The starting design is a nanobody that sits against a putative pre-16S rRNA nuclease from Synergistota.

Target: MPRIICLDVGTVRIGVAVSDPLGMFAQGIAVWKAEGPWMDELERAFERYDTGCLLVGLPIREDGTIGPSAQRVQDVVKAIQRRFPMITVKYWDERYSTCTATGYLLEGNVSRRKRKQSVDKIAAAVILQSYMDAKGADRF

Starting binder: QLQLVESGGGLVQAGGSMRLSCAASRNTDNYVVGWHRQAPGKQRELVAKIAYDYTYYADSVKGRFTISRDNTKNTVYLQMNSLKVEDTAVYYCAAYDKDTMDDYWGQGTQVTVSS

Structure prediction before any mutation:
């Protein structure tokens, strides 16, 4: 199965997660500064995981409309696509992330001294896990 | 290196039940363990997975299959009830170590559901 890289694009920080090759688990792997060289970090992630599959969380308003936050994310994705024109990008509506996925990922971190991992990594992993559970990694 | 050995497959009539076992060479508490299946001419698909107390099932098996873990035996089970002919496949146990990002596969066990 192709690996999927997922971004939670914040104004200050970008949370990053990656899928396993079996399509079973989303793992938070990094937090990048939005003002830093995150585009270069993204290039390295595409190379490391041998993938061009990018999932991006889209913060749609509760009423289903595109607000300023979602528009900003879409503008960032346009910049990504200009830099990496061969990638496949999909959005995941963040309203559909589930409490079950959040609990699963938190329990995956509690059994280790890594439970202090950044909230931003967990947020990206929740988005990716919700996508994989709903759509399957093999359908990207 | 984690080793996984599936057992319990065979021939069963439609509507019947069967339990698959995945014996691991060590404790799997820190692994995501799942069952995949591959029918002839189809792509391999995830059927069920377990991590800690979290379980997941594909829509095609939800309500009929149950995944469970017995840590005293280092074994993960797939209880399959109300079996259908379309459940006929080779079933593979797989495990993912979230710390090393390594994945492991068993060699598979055949399940054949006859009408």
């Amino acid at each position: 199965m192709p690996r999927i890289i997922c971004l939670d694009v914040g104004t200050v920080r970008i949370g990053v997660a990656v899928s396993d090759p079996l399509g079973m688990f989303a793992q938070g792997i990094a937090v990048w500064k939005a003002e830093g060289p995150w585009m270069d970090e993204l290039e390295r992630a595409f190379e490391r995981y041998d993938t061009g599959c990018l999932l991006v969380g889209l913060p749609i308003r509760e009423d289903g409309t595109i607000g300023p936050s979602a528009q900003r994310v879409q503008d960032v994705v346009k910049a990504i696509q200009r830099r990496f024109p061969m990638i496949t990008v999909k959005y995941w509506d963040e309203r559909y992330s589930t409490c079950t996925a959040t609990g699963y990922l938190l329990e995956g971190n509690v059994s280790r001294r890594k439970r202090k991992q950044s909230v931003d990594k967990i947020a990206a992993a929740v988005i990716l896990q919700s996508y994989m559970d709903a759509k399957g990694a093999d359908r990207f | 290196q984690l080793q996984l050995v599936e057992s319990g497959g065979g021939l069963v009539q439609a509507g019947g039940s069967m339990r698959l076992s995945c014996a691991a060479s060590r404790n799997t508490d820190n692994y995501v363990v799942g069952w995949h299946r591959q029918a002839p001419g189809k792509q391999r698909e995830l059927v069920a997975k377990i991590a800690y107390d979290y379980t997941y099932y594909a829509d095609s098996v939800k309500g009929r299959f149950t995944i469970s873990r017995d840590n005293t035996k280092n074994t993960v089970y797939l209880q399959m009830n109300s079996l259908k002919v379309e459940d006929t496949a080779v079933y593979y146990c797989a495990a993912y170590d979230k710390d090393t990002m390594d994945d492991y596969w068993g060699q598979g066990t055949q399940v054949t559901v006859s009408s």

Numbering is sequential along each chain, not an antibody scheme. Binder V32, H36, L46, K49, Y96, K98, D103 and W105 gather around a target loop carrying L22, M24 and F25. The binder's CDR2 loop also meets helical target residues Y104, G108 and D133. All structures and outcomes here are computed predictions, unconfirmed by experiment.

Problem: Is A51Y worth making in the binder?

Solution: Probably, yes; a gain in binding is predicted. This CDR2 alanine touches target Y104, whereas tyrosine reaches F25, E107 and G108, plausibly bridging the target's loop and helix. The variant becomes the current lead.

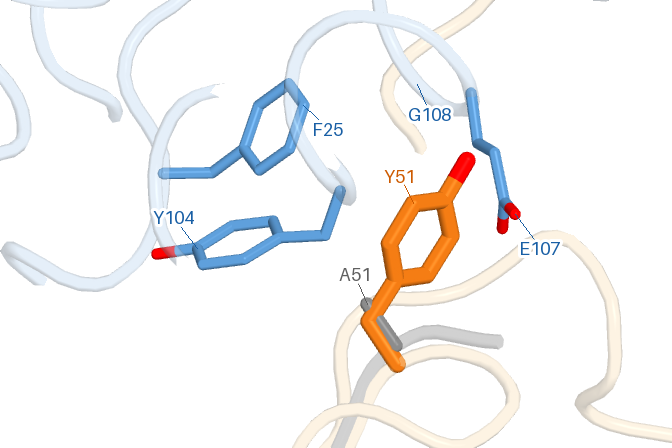
A51Y, old side chain gray and new orange, with target F25, Y104, E107 and G108 in blue. Here and below, any dashes link polar atoms that lie close in one sampled model; the text follows the consensus of the predictions, so the two can differ.

Problem: Is Y54H harmful or helpful to the complex?

Solution: Neither; it is predicted to be roughly neutral. In CDR2, tyrosine lies against target G103, Y104 and E107. Histidine keeps the Y104 contact and hydrogen-bonds to E107, perhaps offsetting lost packing. The current lead stays.

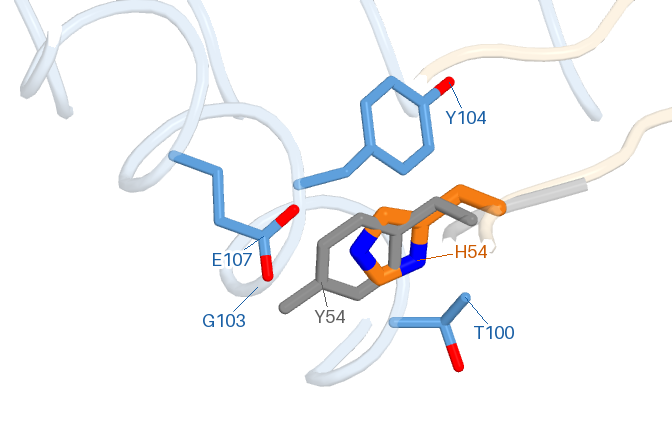
Y54H beside target G103, Y104 and E107.

Problem: Is V32M/Y96T/K98S likely to harm binding?

Solution: Yes, a large loss is predicted, and the changes are dropped. All three original residues touch target F25, and binder Y96 and K98 hydrogen-bond to target Q27. The variant cannot be placed reliably, and no single change can be blamed.

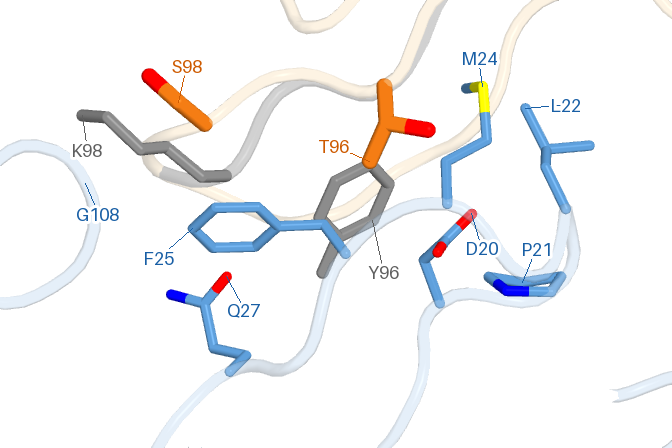
Y96T and K98S, overlaid on the earlier pose, near target D20, F25 and Q27.

Problem: Does G34R/Y51T/Y54M leave binding intact?

Solution: No, predicted binding falls sharply, so the current lead stands. Two CDR2 rings that rest on the target helix disappear, while arginine replaces a CDR1 glycine grazing target M24. Lost packing or crowding could be responsible, but the new pose is uncertain.

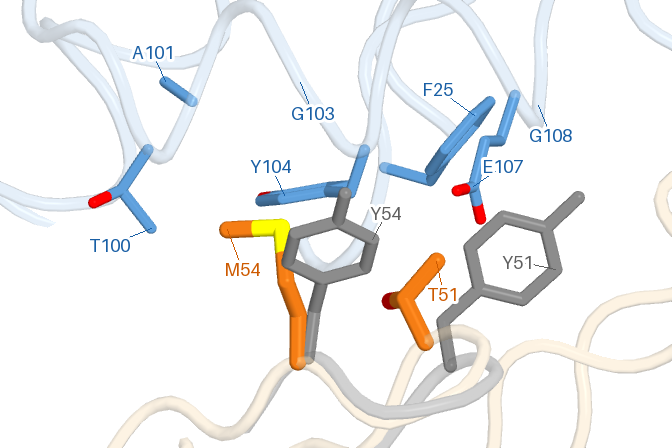
Y51T and Y54M, overlaid on the earlier pose, near target F25, Y104 and E107.

Problem: Is K98P worth making?

Solution: Probably, yes; binding is expected to improve. Proline keeps the contact with target F25 and the backbone hydrogen bond to Q27, giving up G108. It may stiffen CDR3 in a useful shape, and it joins the current lead.

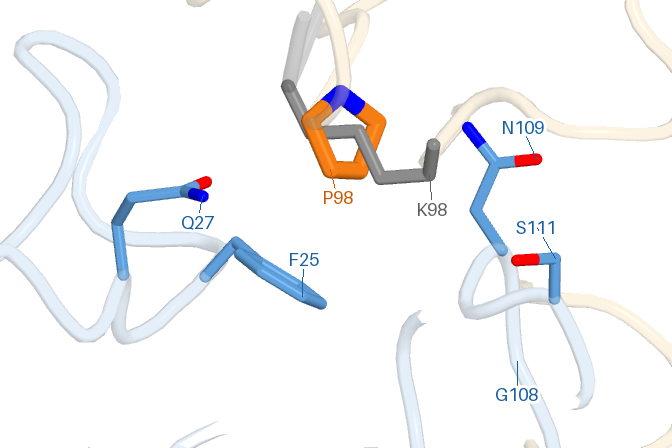
K98P beside target F25, Q27 and G108.

Problem: Does D99L help or harm the complex?

Solution: It is predicted to do great harm and is rejected. This CDR3 aspartate has no consistent target partner in the current lead, and the variant has no dependable pose, so contacts do not explain the loss.

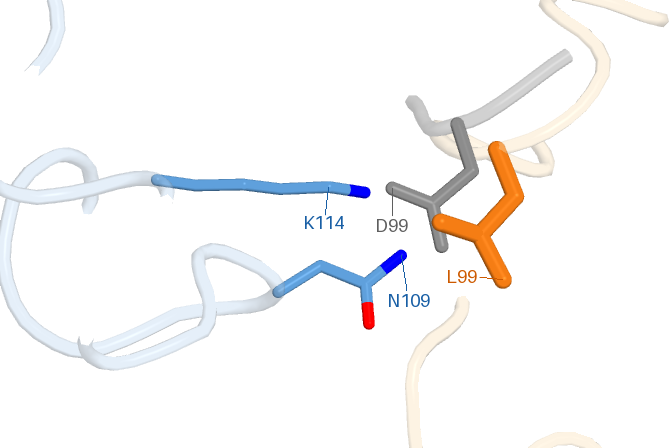
D99L, overlaid on the earlier pose, near target N109 and K114.

Problem: Is Y54M/A94V/Y104I in the binder likely to be harmful?

Solution: Yes, modelled binding is far worse, and none is kept. Binder Y54 rests on target G103 and Y104, while binder A94 and Y104, in CDR3, only brush the target loop. With no reliable placement for the variant, the cause stays unresolved.

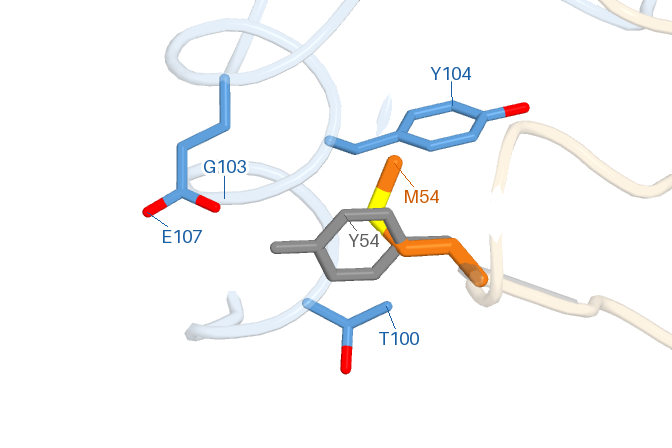
Y54M, overlaid on the earlier pose, near target G103 and Y104.

Problem: Does Y96F preserve binding?

Solution: No, it severely impairs predicted binding, so tyrosine stays. Phenylalanine still meets target D20 and F25, but the hydrogen bond to target Q27 goes, as does the one from binder P98's backbone. The hydroxyl may help seat this stretch of CDR3.

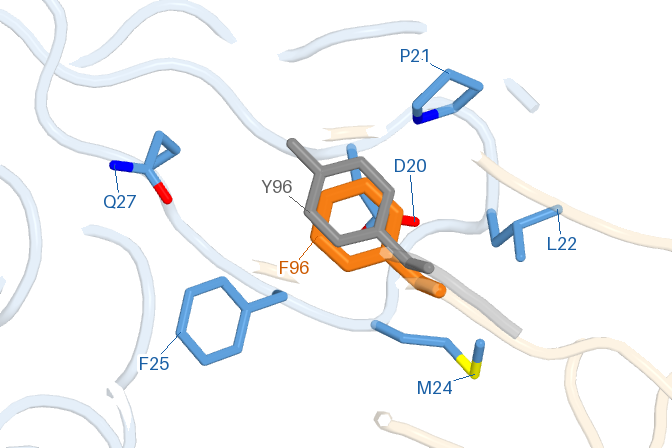
Y96F beside target D20, F25 and Q27.

Problem: Is Y56I worthwhile?

Solution: Not for binding, which is expected to stay about the same. Either side chain at this CDR2 position touches target D133, suggesting that the ring is dispensable. The current lead is unchanged.

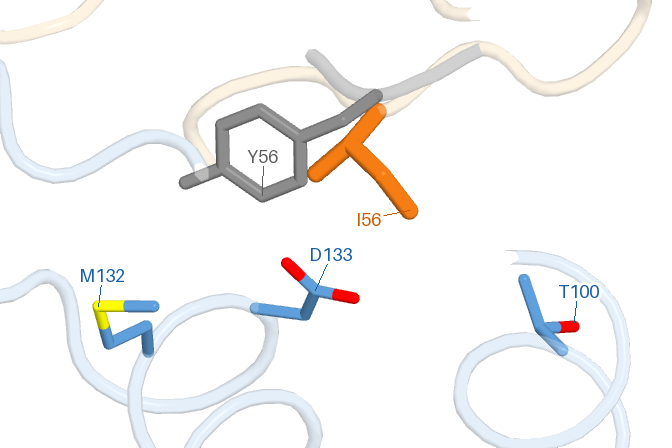
Y56I beside target M132 and D133.

Problem: Is Y96R helpful or harmful?

Solution: Very harmful, by prediction, and it is discarded. Tyrosine lies against target D20 and F25 and bonds to Q27, whereas the arginine variant has no trustworthy pose. A flexible, charged chain seems a poor substitute for the ring, even beside an aspartate.

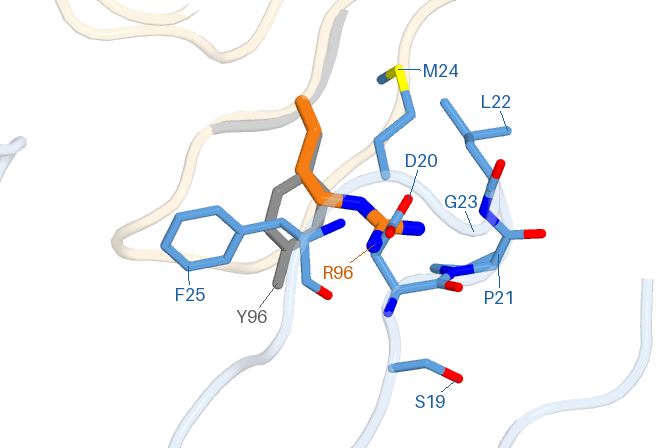
Y96R, overlaid on the earlier pose, near target D20, P21 and F25.

Problem: Is A94Y likely to hurt binding?

Solution: Yes, a steep drop is predicted, so alanine remains. It lightly touches target L22 and M24, and tyrosine may be too bulky there, though the variant's placement is too uncertain to show a clash.

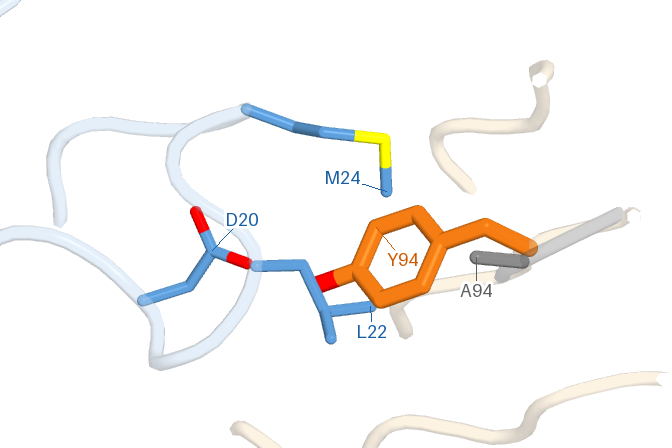
A94Y, overlaid on the earlier pose, near target L22 and M24.

Problem: Does N30L/Y54R/D99H leave binding intact?

Solution: Yes, predicted binding is essentially untouched. Binder positions 30 and 99 lack stable contacts before and after, and R54 trades packing against target G103 and Y104 for a glancing touch on C99. The pose shifts, perhaps compensating: binder Y51 leaves target G108, meets Q129 and hydrogen-bonds to D133, while binder Y52 reaches target F25. The current lead stays.

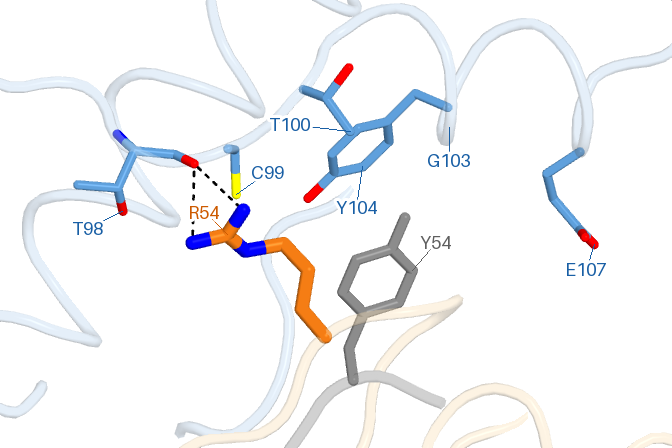
Y54R beside target C99, G103 and Y104.

Problem: Is Y56T worth making?

Solution: Probably, yes; stronger binding is predicted, and the change is carried forward. Threonine touches target D133 just as tyrosine and isoleucine do, so contacts alone do not explain the gain. A small polar group may suit that acidic neighbour better.

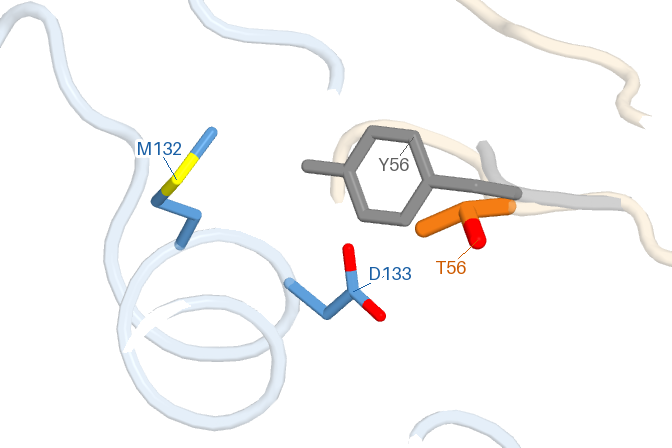
Y56T beside target M132 and D133.

Problem: Is Y54S/M101D/D103A harmful or helpful?

Solution: Helpful, by prediction, and all three enter the current lead. In CDR3, position 101 swaps contact with target Q27 for a salt bridge to R3, and A103 still meets target P21 and L22, now without a charge against those nonpolar residues. Binder S54 keeps only target Y104, losing G103 and a hydrogen bond to E107. Binder Y96 also loses its bond to target Q27, and binder D53 sits near the like-charged target E107. Better charge matching in CDR3 may outweigh these costs, but the trial isolates no single change.

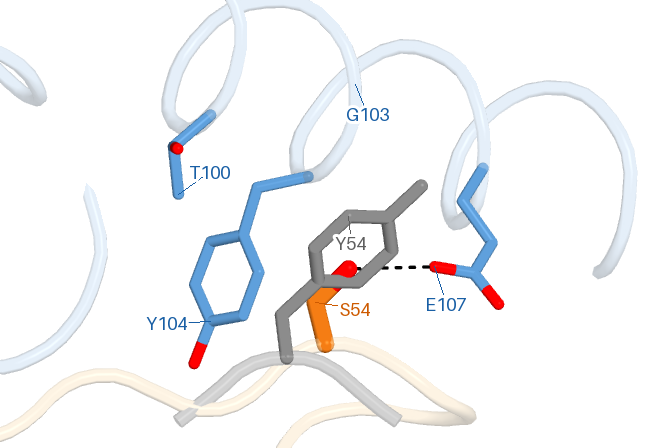
Y54S beside target G103, Y104 and E107.

Problem: Is P98L likely to be harmful?

Solution: Yes, binding is expected to weaken, so proline stays. Leucine still touches target F25 but loses the backbone hydrogen bond to Q27 that both lysine and proline make. Backbone shape may matter more here than nonpolar bulk.

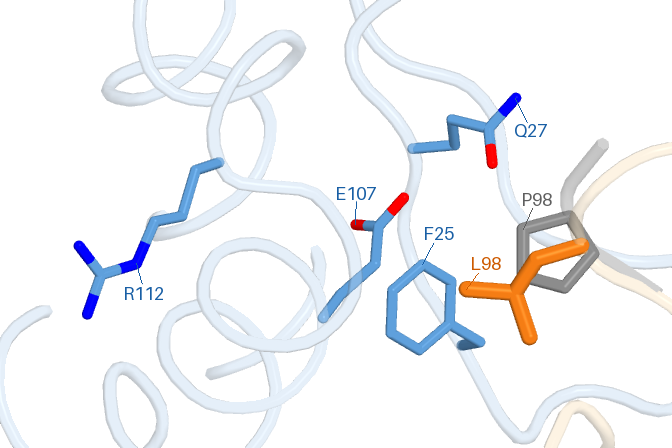
P98L beside target F25 and Q27.

Problem: Does G34S leave binding intact?

Solution: No, it impairs predicted binding, and glycine is retained. Serine presses against target M24, which glycine only skims, while binder Y52 loses target E107. Even a small side chain may nudge the binder out of position.

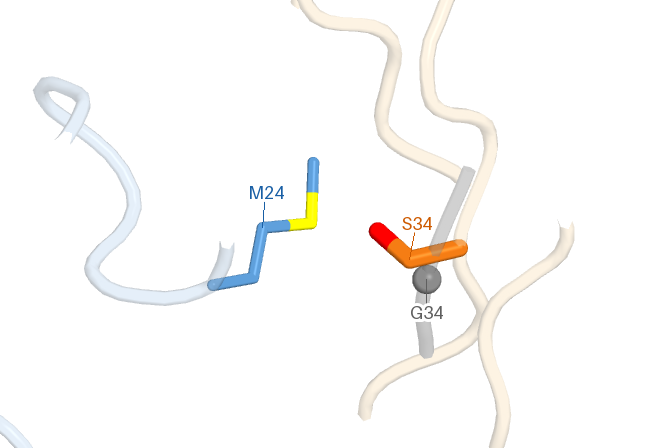
G34S beside target M24.

Problem: Is T56V worth making?

Solution: Not for binding; no real difference is expected. Valine, similar in size but without a hydroxyl, touches target Y104 instead of D133, apparently an even trade. Threonine stays.

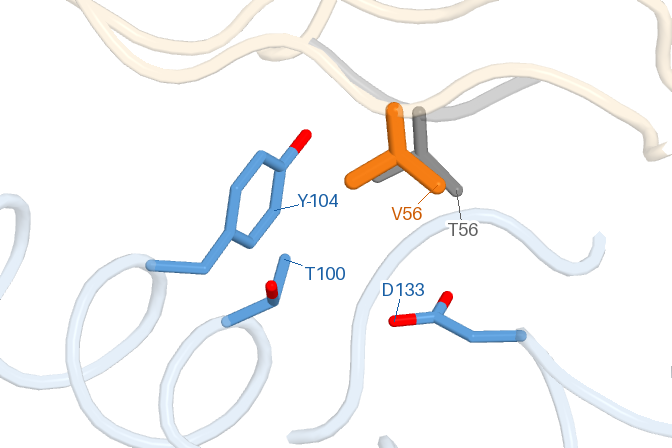
T56V beside target Y104 and D133.

The best design carries A51Y/Y54S/Y56T/K98P/M101D/D103A. It is predicted to bind far better than the start, with a confidently modelled interface.

Final binder: QLQLVESGGGLVQAGGSMRLSCAASRNTDNYVVGWHRQAPGKQRELVAKIYYDSTTYADSVKGRFTISRDNTKNTVYLQMNSLKVEDTAVYYCAAYDPDTDDAYWGQGTQVTVSS

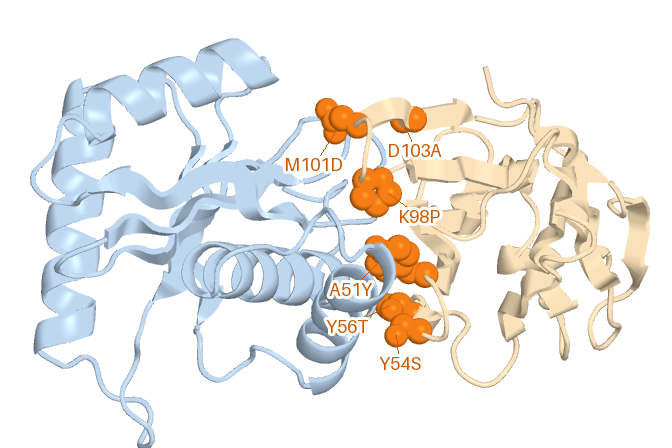
The whole final complex, target pale blue and binder pale orange, with side chains that differ from the start as orange spheres.

The predictions favor a binder that covers the target's L22, M24 and F25 with largely nonpolar side chains, here V32, L46, Y96, P98, A103 and W105. On the binder, they prefer tyrosine at 51 to span loop and helix, tyrosine at 96, and proline at 98 with its backbone bonded to target Q27. Position 56 does well with compact threonine or valine, and 54 need not be aromatic. Binder K49, D99 and D101 form salt bridges with target D133, R112 and R3 respectively, though the value of each bridge is untested.

The predictions disfavor phenylalanine or arginine at binder position 96, leucine at 98 or 99, and added bulk close to the target loop, whether serine at 34 or tyrosine at 94.